The target is 4a-hydroxytetrahydrobiopterin dehydratase from Cytophagia, and the binder is a nanobody; residues are numbered sequentially along each chain shown.

Target sequence: MMWETKENKLYKKFKFADFTQAIKFINQIAELANLVNHHPSILNNYNVVEIWLCTHDDNNQITAKDHELANMINEIK

Starting nanobody: QVQLVESGGGLVQAEGSLRLSCLVSGDIGSKYMLGWYRQAPGKQREFVARILSSGNIYYADSVRGRFTISKDNSKKTLYLQMGSLQPEDTAVYYCRLVNGNSYWGQGTQVTVSS

Computed backbone of the complex, before any changes:
């Protein structure tokens, strides 16, 4: 996995060809997050998207829900 | 009550093809994902493919180009068409539904011999 642990969160940075592709990626994440009812923090700057995952209801720890969403995000192409 | 029943597994030679089916019964709603996972002996269960109610489809890298996921809403059936099968594809294949809850089928064995 290329996801890092930073301050008790899973973190990954993604880079795209342009802003349109970055936004398309964010929308794909939104659909997955809503279906599993688990939502990331997302930062987008032009063609770069940064994602943080943790579980707020469990003392902001990394849980199985975080790993599952991380895996689903990795499978977006 | 939602139920998932897989079928179509079996023994096949390398480079062969199989089609798996998953019959979905019960009311699953309008927002969901259906997918296939597999577990080989001694390994963790891994994602194979998923199709969302939106129509969006995702594949694991190891199967992209060889496997095709589809669904037939009238038959309430999820399919996995598996081509160019290799011994590494040997596993129990599971159907999964996520719709706010997560449901798994009992699995169907696929064995690819050389």
């Amino acid at each position: 996995m290329m996801w890092e642990t930073k301050e008790n969160k899973l973190y990954k940075k993604f880079k795209f060809a342009d802003f349109t592709q970055a936004i398309k990626f964010i929308n794909q994440i939104a659909e997955l997050a809503n279906l599993v009812n688990h939502h990331p923090s997302i930062l987008n700057n032009y063609n770069v998207v940064e994602i943080w995952l943790c579980t707020h209801d469990d003392n902001n720890q990394i849980t199985a829900k975080d790993h599952e969403l991380a895996n689903m995000i990795n499978e977006i192409k | 009550q939602v139920q998932l029943v897989e079928s179509g597994g079996g023994l096949v030679q390398a480079e062969g093809s199989l089609r798996l089916s998953c019959l979905v019964s019960g009311d699953i709603g309008s927002k969901y994902m259906l997918g296939w996972y597999r577990q080989a002996p001694g390994k963790q269960r891994e994602f194979v493919a998923r199709i969302l109610s939106s129509g969006n489809i995702y594949y694991a890298d190891s199967v992209r180009g060889r496997f095709t996921i589809s669904k037939d809403n009238s038959k309430k059936t999820l399919y996995l068409q598996m081509g160019s099968l290799q011994p590494e594809d040997t596993a129990v294949y599971y159907c999964r539904l996520v719709n706010g809850n997560s449901y798994w089928g009992q699995g169907t064995q696929v064995t690819v011999s050389s």

The structures described here, and the effect of every swap, were inferred by computation; none of it was measured.

The first variant carried R50K and S54A in CDR2 and R96V in CDR3. Its predicted binding was far weaker than the starting design's, so none of the three was kept. In the starting design, R50 lay against the target's M72 and formed a salt bridge with E75, S54 hydrogen-bonded to E31, and R96 formed a salt bridge with E68. The variant could not be placed on the target with confidence, so its new contacts are unknown. Valine carries no charge to pair with E68, which may be part of the loss.

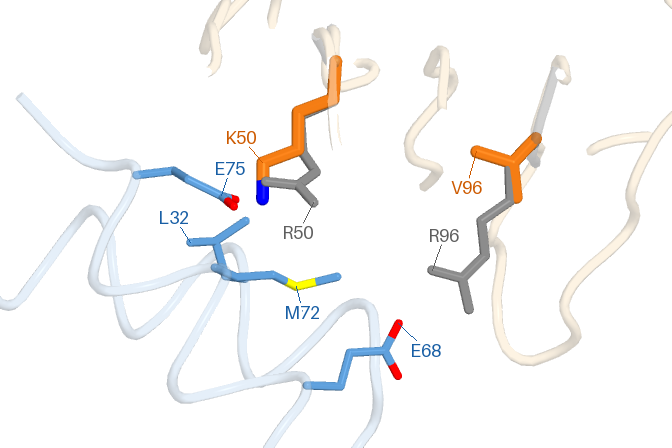
R50K and R96V laid onto the earlier design's pose, with the old side chains in gray, the new ones in orange and the target's L32, E68, M72 and E75 in blue. Only one of the repeated predictions is pictured each time, with dashes for its possible hydrogen bonds; the description keeps to bonds found in a majority of the models.

The next variant combined M33Y in CDR1, Y58L and Y59S in CDR2, and V98I in CDR3. Predicted affinity was essentially unchanged, and the starting design remained the running best. Y33 kept M33's contacts with the target's L35 and M72 and added packing and a hydrogen bond to E75. L58 touched E75 as well as I76, and I98 reached M72. Against that, N56 lost its hydrogen bond to E31, R50 left M72 and L52 left L35. The gains and losses probably offset each other.

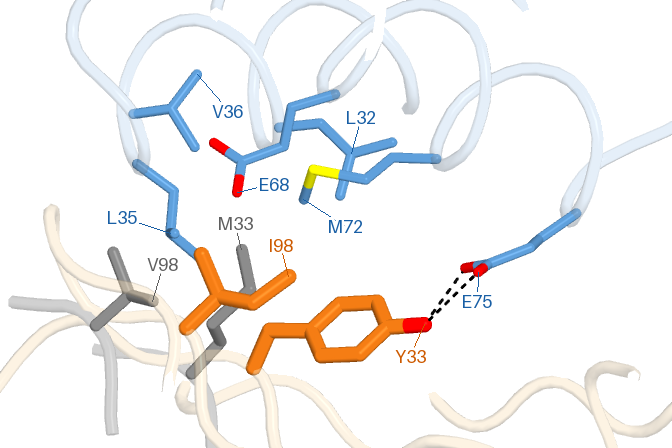
M33Y and V98I beside the target's L32, L35, V36, E68, M72 and E75.

Then came R50L, L52V and S54N in CDR2 with R96Y in CDR3. The predicted effect was strongly negative, and all four swaps were dropped. L52 had been resting against the target's E31, L32 and L35, while R50 and R96 paired with E75 and E68. No reliable placement emerged for the variant. Leucine and tyrosine are both uncharged, so the two salt bridges could not have been kept, a likely contributor alongside whatever the other swaps did.

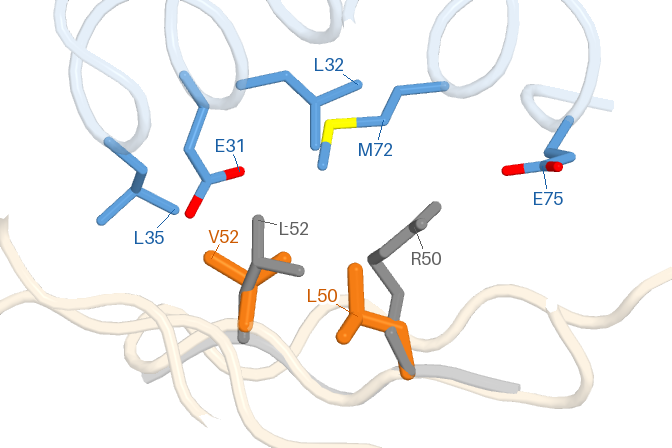
L52V and R50L laid onto the earlier design's pose, near the target's E31, L32, L35, M72 and E75.

Another variant brought together K31W in CDR1 and R50I, L52K and Y58H in CDR2. It was predicted to bind more weakly than the running best, which stayed as it was. The nanobody settled in a different pose. W31, where K31 had only grazed L35, now lay against the target's Q28, L32 and I76, and both I50 and H58 moved onto L35. K52, however, made only slight contact with M72 and E75. A charged lysine is a poor substitute for a leucine among greasy side chains, which may explain part of the loss.

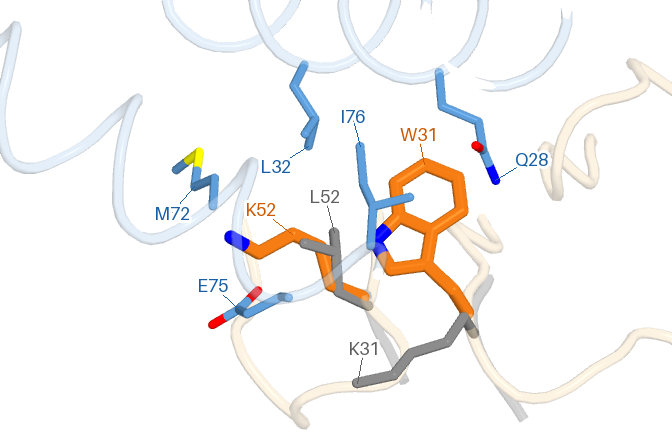
L52K and K31W in the new pose, with the old binder laid onto it and the target's Q28, L32, M72, E75 and I76 drawn.

R50V in CDR2 was next tried with R96K and G100S in CDR3. Predicted binding was much weaker, and the running best was unchanged. R50 had joined M72 and E75, R96 had paired with E68, and G100 had merely brushed L35, all on the target. The variant's pose was too uncertain to read. K96 keeps a positive charge, so charge at that position cannot by itself account for the result; V50, by contrast, cannot form a salt bridge with E75.

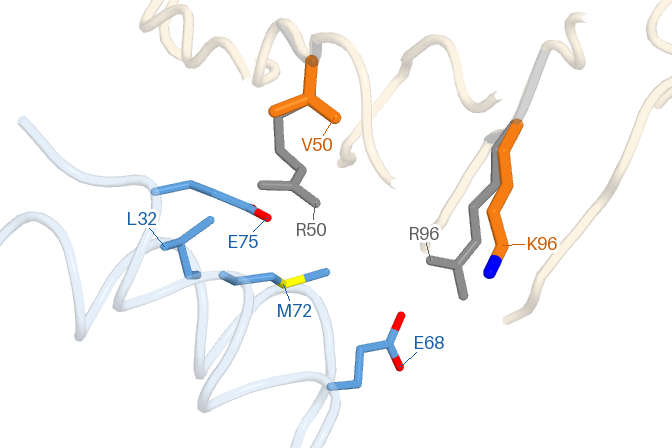
R50V and R96K laid onto the earlier design's pose, with the target's L32, E68, M72 and E75.

The following variant held Y32F in CDR1 and R50E and L52Y in CDR2. There was no real change in predicted affinity, and these swaps were not carried forward. E50 gave up the salt bridge with the target's E75 and hydrogen-bonded to Q28 instead. Y52 kept L52's packing on E31 and L32 but not on L35, and F32 grazed L35 just as Y32 had. The pose shifted: M33 lost L35 and M72, while framework residue Y37 came to rest on E75 and F47 on I76. Those framework contacts may have compensated for the losses.

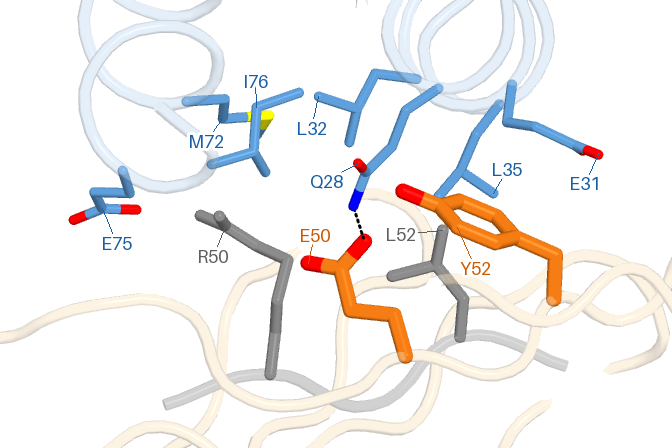
L52Y and R50E near the target's Q28, E31, L32, L35, M72, E75 and I76.

Y32T in CDR1 was then combined with R50T, L52P and S54R in CDR2. A large predicted loss followed, leaving the running best in place. The original residues had supplied the E75 salt bridge (R50), the packing on E31, L32 and L35 (L52) and a hydrogen bond to E31 (S54). With no trustworthy pose, the contacts cannot show which swap mattered most. Proline is rigid and may have disturbed the CDR2 loop.

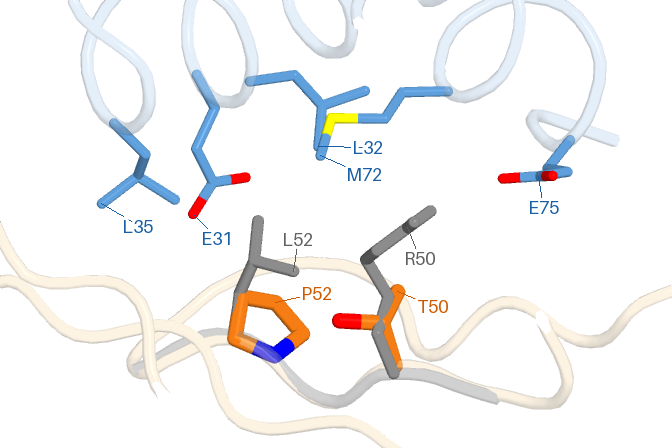
L52P and R50T laid onto the earlier design's pose, around the target's E31, L32, L35, M72 and E75.

A variant with three CDR2 swaps, R50N, S54T and Y58V, came next. It was predicted to bind far more weakly, and the running best did not change. Y58 had rested on the target's I76, R50 on M72 with its salt bridge to E75, and S54 had hydrogen-bonded to E31. Where the new side chains would sit could not be settled. N50 has no charge to offer E75, and V58 is much smaller than tyrosine; either could have contributed.

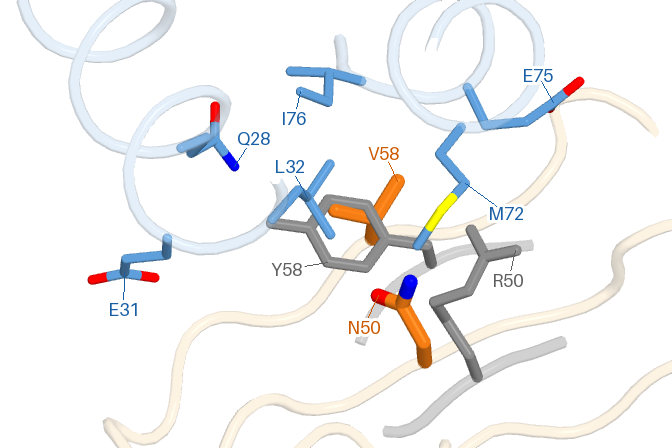
Y58V and R50N with the target's Q28, E31, L32, M72, E75 and I76.

K31E in CDR1 was paired with N56S and Y59F in CDR2. Predicted affinity was lower, so the running best stood. N56 had hydrogen-bonded to the target's E31, whereas S56 only skimmed it. E31 and F59 of the binder did no more than their predecessors, touching the target's L35 and E75 lightly. M33 lost both L35 and M72, and R50 moved from M72 to pack on E75. The shorter serine may simply reach the target's E31 less well.

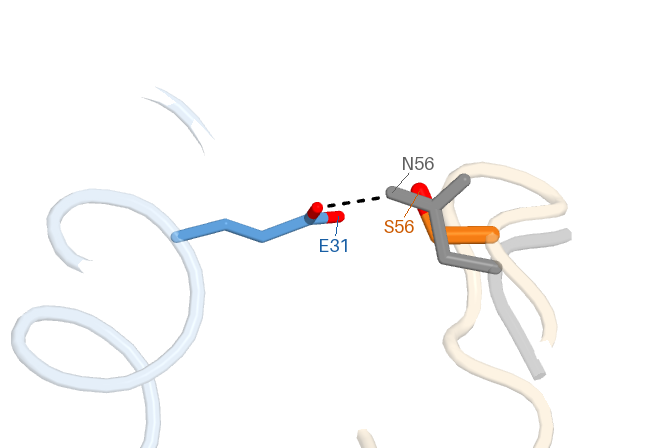
N56S beside the target's E31.

The next variant joined L52H and Y58M in CDR2 with R96K and G100Y in CDR3. The predicted effect was negative, and none of the four was retained. L52 had covered the target's E31, L32 and L35, Y58 had covered I76, and R96 had paired with E68. The model was unsure where the variant sat, so the contacts do not explain the loss. Histidine is more polar than leucine and may suit L32 and L35 less well.

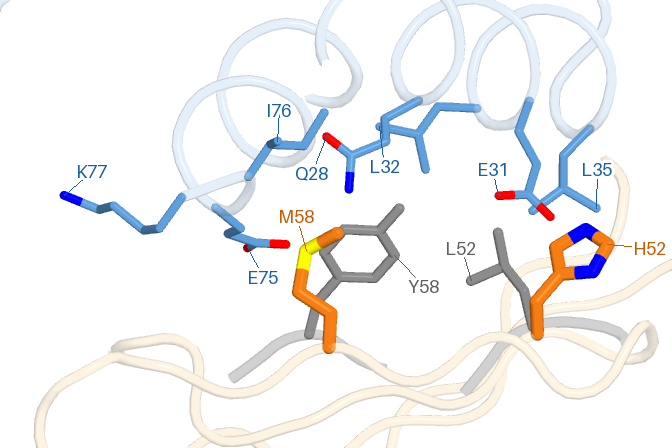
L52H and Y58M near the target's Q28, E31, L32, L35, E75, I76 and K77.

K31M in CDR1, N56A in CDR2 and V98F in CDR3 were tried together. Predicted binding was weaker than the running best's, which was kept. M31 packed on the target's L35 and F98 on N71, M72 and E75, both more than K31 and V98 had managed. But the pose shifted, M33 lost L35, R50 lost M72, and Y58 traded I76 for Q28. A56 cannot make the side-chain hydrogen bond that N56 made to E31, a plausible part of the cost.

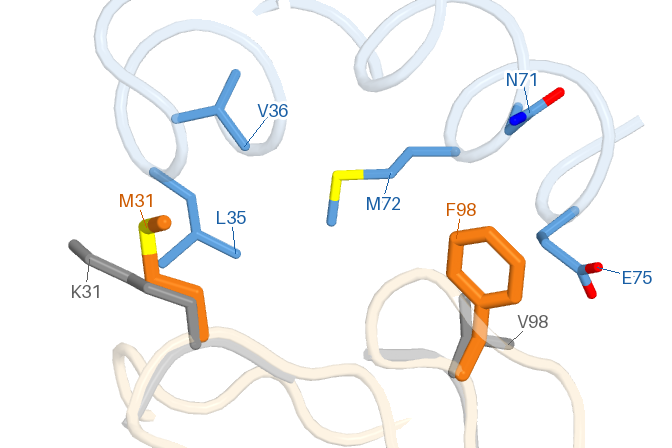
V98F and K31M with the old binder laid onto the new pose, and the target's L35, V36, N71, M72 and E75.

Y32K in CDR1 was combined with L52A and Y58Q in CDR2. The variant was predicted to bind more weakly, and the running best stayed put. A52 touched only the target's E31, and lightly, where L52 had also packed on L32 and L35. Q58 still rested on I76. R50 gained packing on L32 and a hydrogen bond to the backbone of M72, and G100 gained a backbone hydrogen bond with L35. Alanine is probably too small to fill leucine's place.

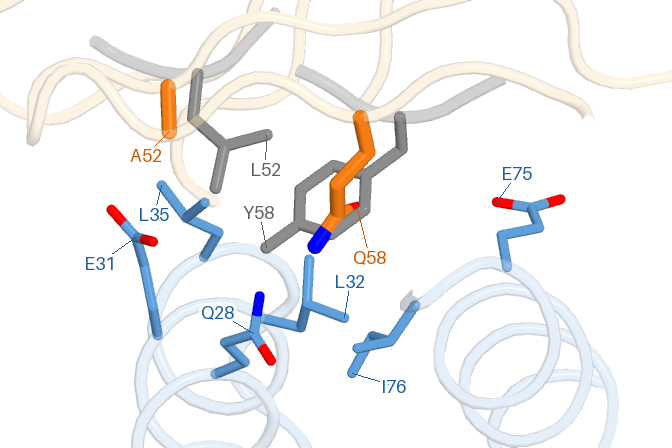
Y58Q and L52A among the target's Q28, E31, L32, L35, E75 and I76.

Y32F in CDR1, L52I in CDR2 and R96F in CDR3 formed another variant. Its predicted affinity was lower, and the running best was unaltered. I52 held on to the target's E31 and L35 but let go of L32. F96 grazed M72 in place of R96's salt bridge with E68, while Y58 gained contact with Q28. The uncharged phenylalanine cannot pair with E68, which likely contributed.

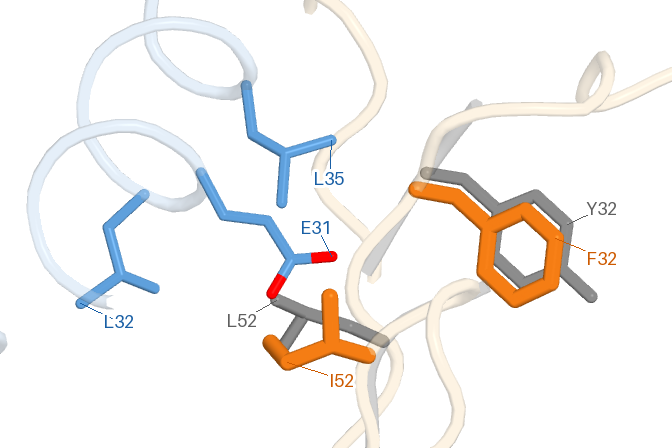
L52I and Y32F facing the target's E31, L32 and L35.

Next were M33L in CDR1, R50L and Y58M in CDR2, and G100V in CDR3. Predicted binding was far weaker, and the four swaps went no further. They replaced residues that had packed on the target's L35 and M72 (M33), paired with E75 (R50), covered I76 (Y58) and brushed L35 (G100). No dependable pose was available for comparison. Losing R50's charge opposite E75 may have mattered, but the swaps cannot be separated.

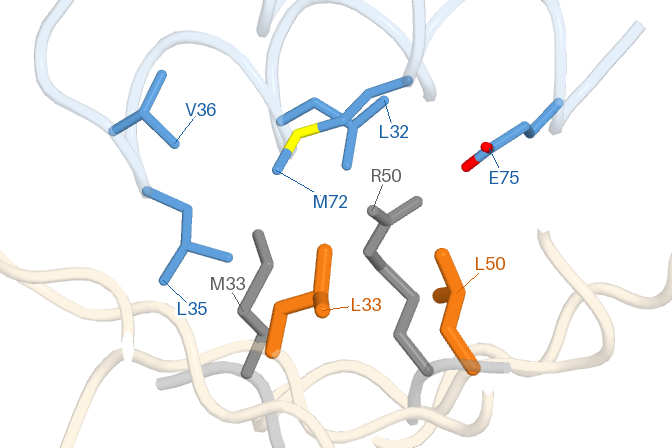
M33L and R50L beside the target's L32, L35, V36, M72 and E75.

I28T and G29S in CDR1 accompanied L52Y and S54E in CDR2. Predicted affinity stayed level, and the running best was retained. Residues 28 and 29 had no steady contact before or after. Y52 again packed on the target's E31 and L32. E54 lost S54's hydrogen bond to E31, perhaps because both are negatively charged. M33 and R50 lost their packing, but Y37 packed on and hydrogen-bonded to E75, and Y58 reached Q28, which may have balanced the account.

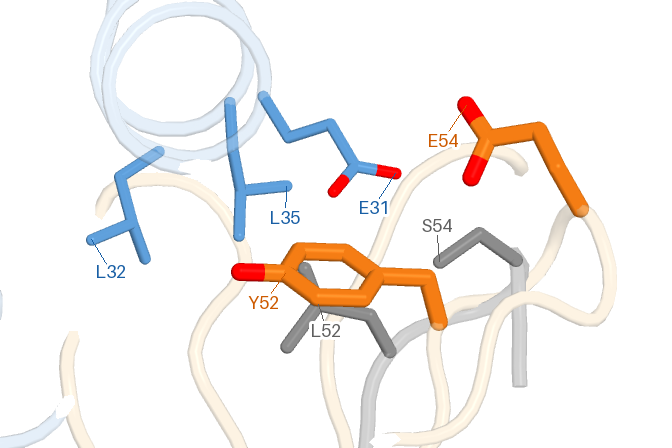
L52Y and S54E near the target's E31, L32 and L35.

The variant after that carried S30G and M33L in CDR1 with Y58N in CDR2. A large predicted gain made it the new running best, and all three swaps were carried forward. N58 packed on the target's E75 rather than on I76, while L33 touched L32, L35 and M72 only lightly. R50 gained L32 and a hydrogen bond to the backbone of M72, and the backbone of S54 hydrogen-bonded to E31. The smaller, polar N58 may suit the edge near E75 better than tyrosine, though the three swaps were never separated.

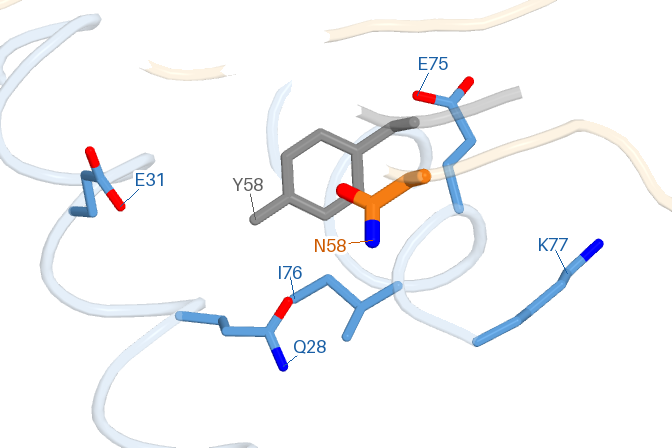
Y58N with the target's Q28, E31, E75, I76 and K77.

On that background, K31W in CDR1 was tried with R50I and S53K in CDR2. The predicted effect was strongly negative, so the running best kept K31, R50 and S53. R50 had been packing on the target's L32, hydrogen-bonding to the backbone of M72 and pairing with E75. The variant gave no reliable pose, but isoleucine's side chain can neither pair with E75 nor hydrogen-bond, a likely part of the loss.

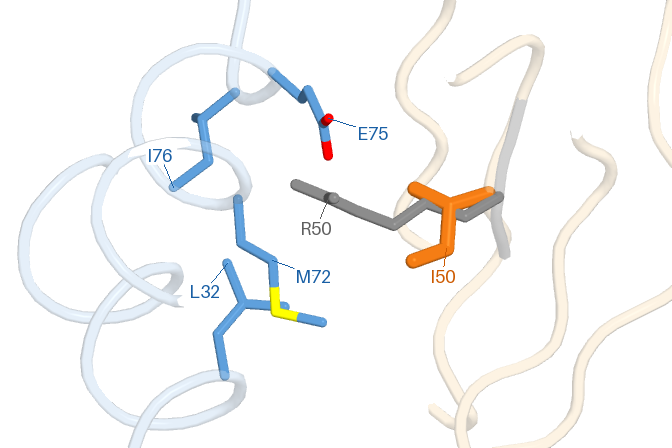
R50I laid onto the earlier design's pose, with the target's L32, M72, E75 and I76.

L33M in CDR1, which restored the original methionine, was joined by R50N, L52Y and Y59N in CDR2. This variant was predicted to bind more tightly, and it became the running best with all four swaps. N50 only skimmed the target's E75, giving up R50's contacts, and D61 lost its salt bridge with K77. In return, Y52 packed on E31, L32 and L35, Y37 packed on and hydrogen-bonded to E75, and N58 added I76. The broad aromatic ring of Y52 probably suits this mixed surface, but the gain belongs to the group.

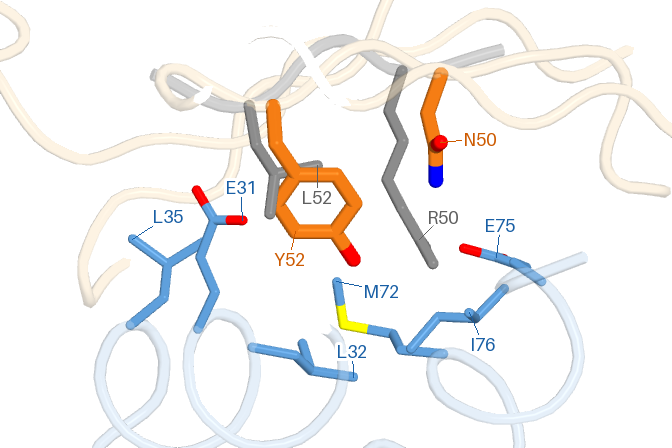
L52Y and R50N near the target's E31, L32, L35, M72, E75 and I76.

M33I in CDR1 was then combined with S53Y, N58Y and N59E in CDR2. Predicted affinity was much lower, and the running best held. N58 had packed on the target's E75, I76 and K77 and hydrogen-bonded to the backbone of K77; Y58 instead packed on Q28 and I76 and hydrogen-bonded to Q28. I33 and Y53 packed on L35, and N50 gained a hydrogen bond to E75, but Y52 lost L35 and the backbone of S54 lost E31. The bulkier Y58 may have displaced the favorable contacts at K77.

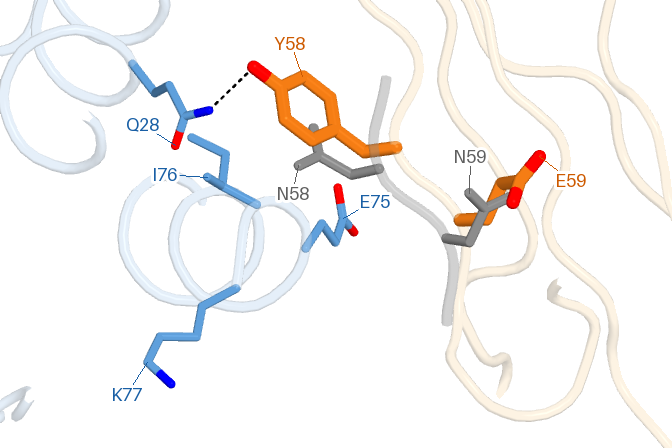
N58Y and N59E with the target's Q28, E75, I76 and K77.

The overall best is therefore the variant that introduced R50N, L52Y and Y59N on top of S30G and Y58N, with methionine back at position 33. Its predicted binding is far stronger than the starting design's.

Final nanobody: QVQLVESGGGLVQAEGSLRLSCLVSGDIGGKYMLGWYRQAPGKQREFVANIYSSGNINNADSVRGRFTISKDNSKKTLYLQMGSLQPEDTAVYYCRLVNGNSYWGQGTQVTVSS

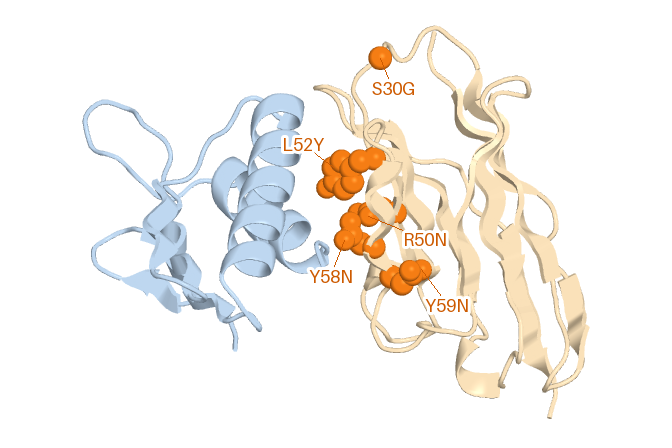
The whole final complex, with the target in pale blue, the binder in pale orange and the side chains that differ from the start as orange spheres.

For this target, the predictions favor a CDR2 that covers the helix residues E31, L32 and L35 and also reaches the edge formed by E75, I76 and K77. At position 52 they favor a broad aromatic: tyrosine held level twice and was part of the best design, while valine, isoleucine, alanine, proline, histidine and lysine all appeared in weaker variants. At 58 they favor a small polar asparagine; leucine was tolerated once, but valine, methionine, histidine and glutamine came with losses, as did the return to tyrosine.

The predictions also favor keeping R96 opposite the target's E68, since every variant that replaced it, even with lysine, was weaker. S54 and N56 are best kept near E31, and Y37 and F47, never altered, near E75. Position 50 depends on its surroundings: asparagine is in the best design yet also in a much weaker variant, glutamate was neutral, and leucine, isoleucine and valine always accompanied losses. Changes at K31, S53 and G100 also appeared only in weaker variants, and so are best avoided. Because swaps were tried in groups, these remain preferences rather than proven single-residue effects.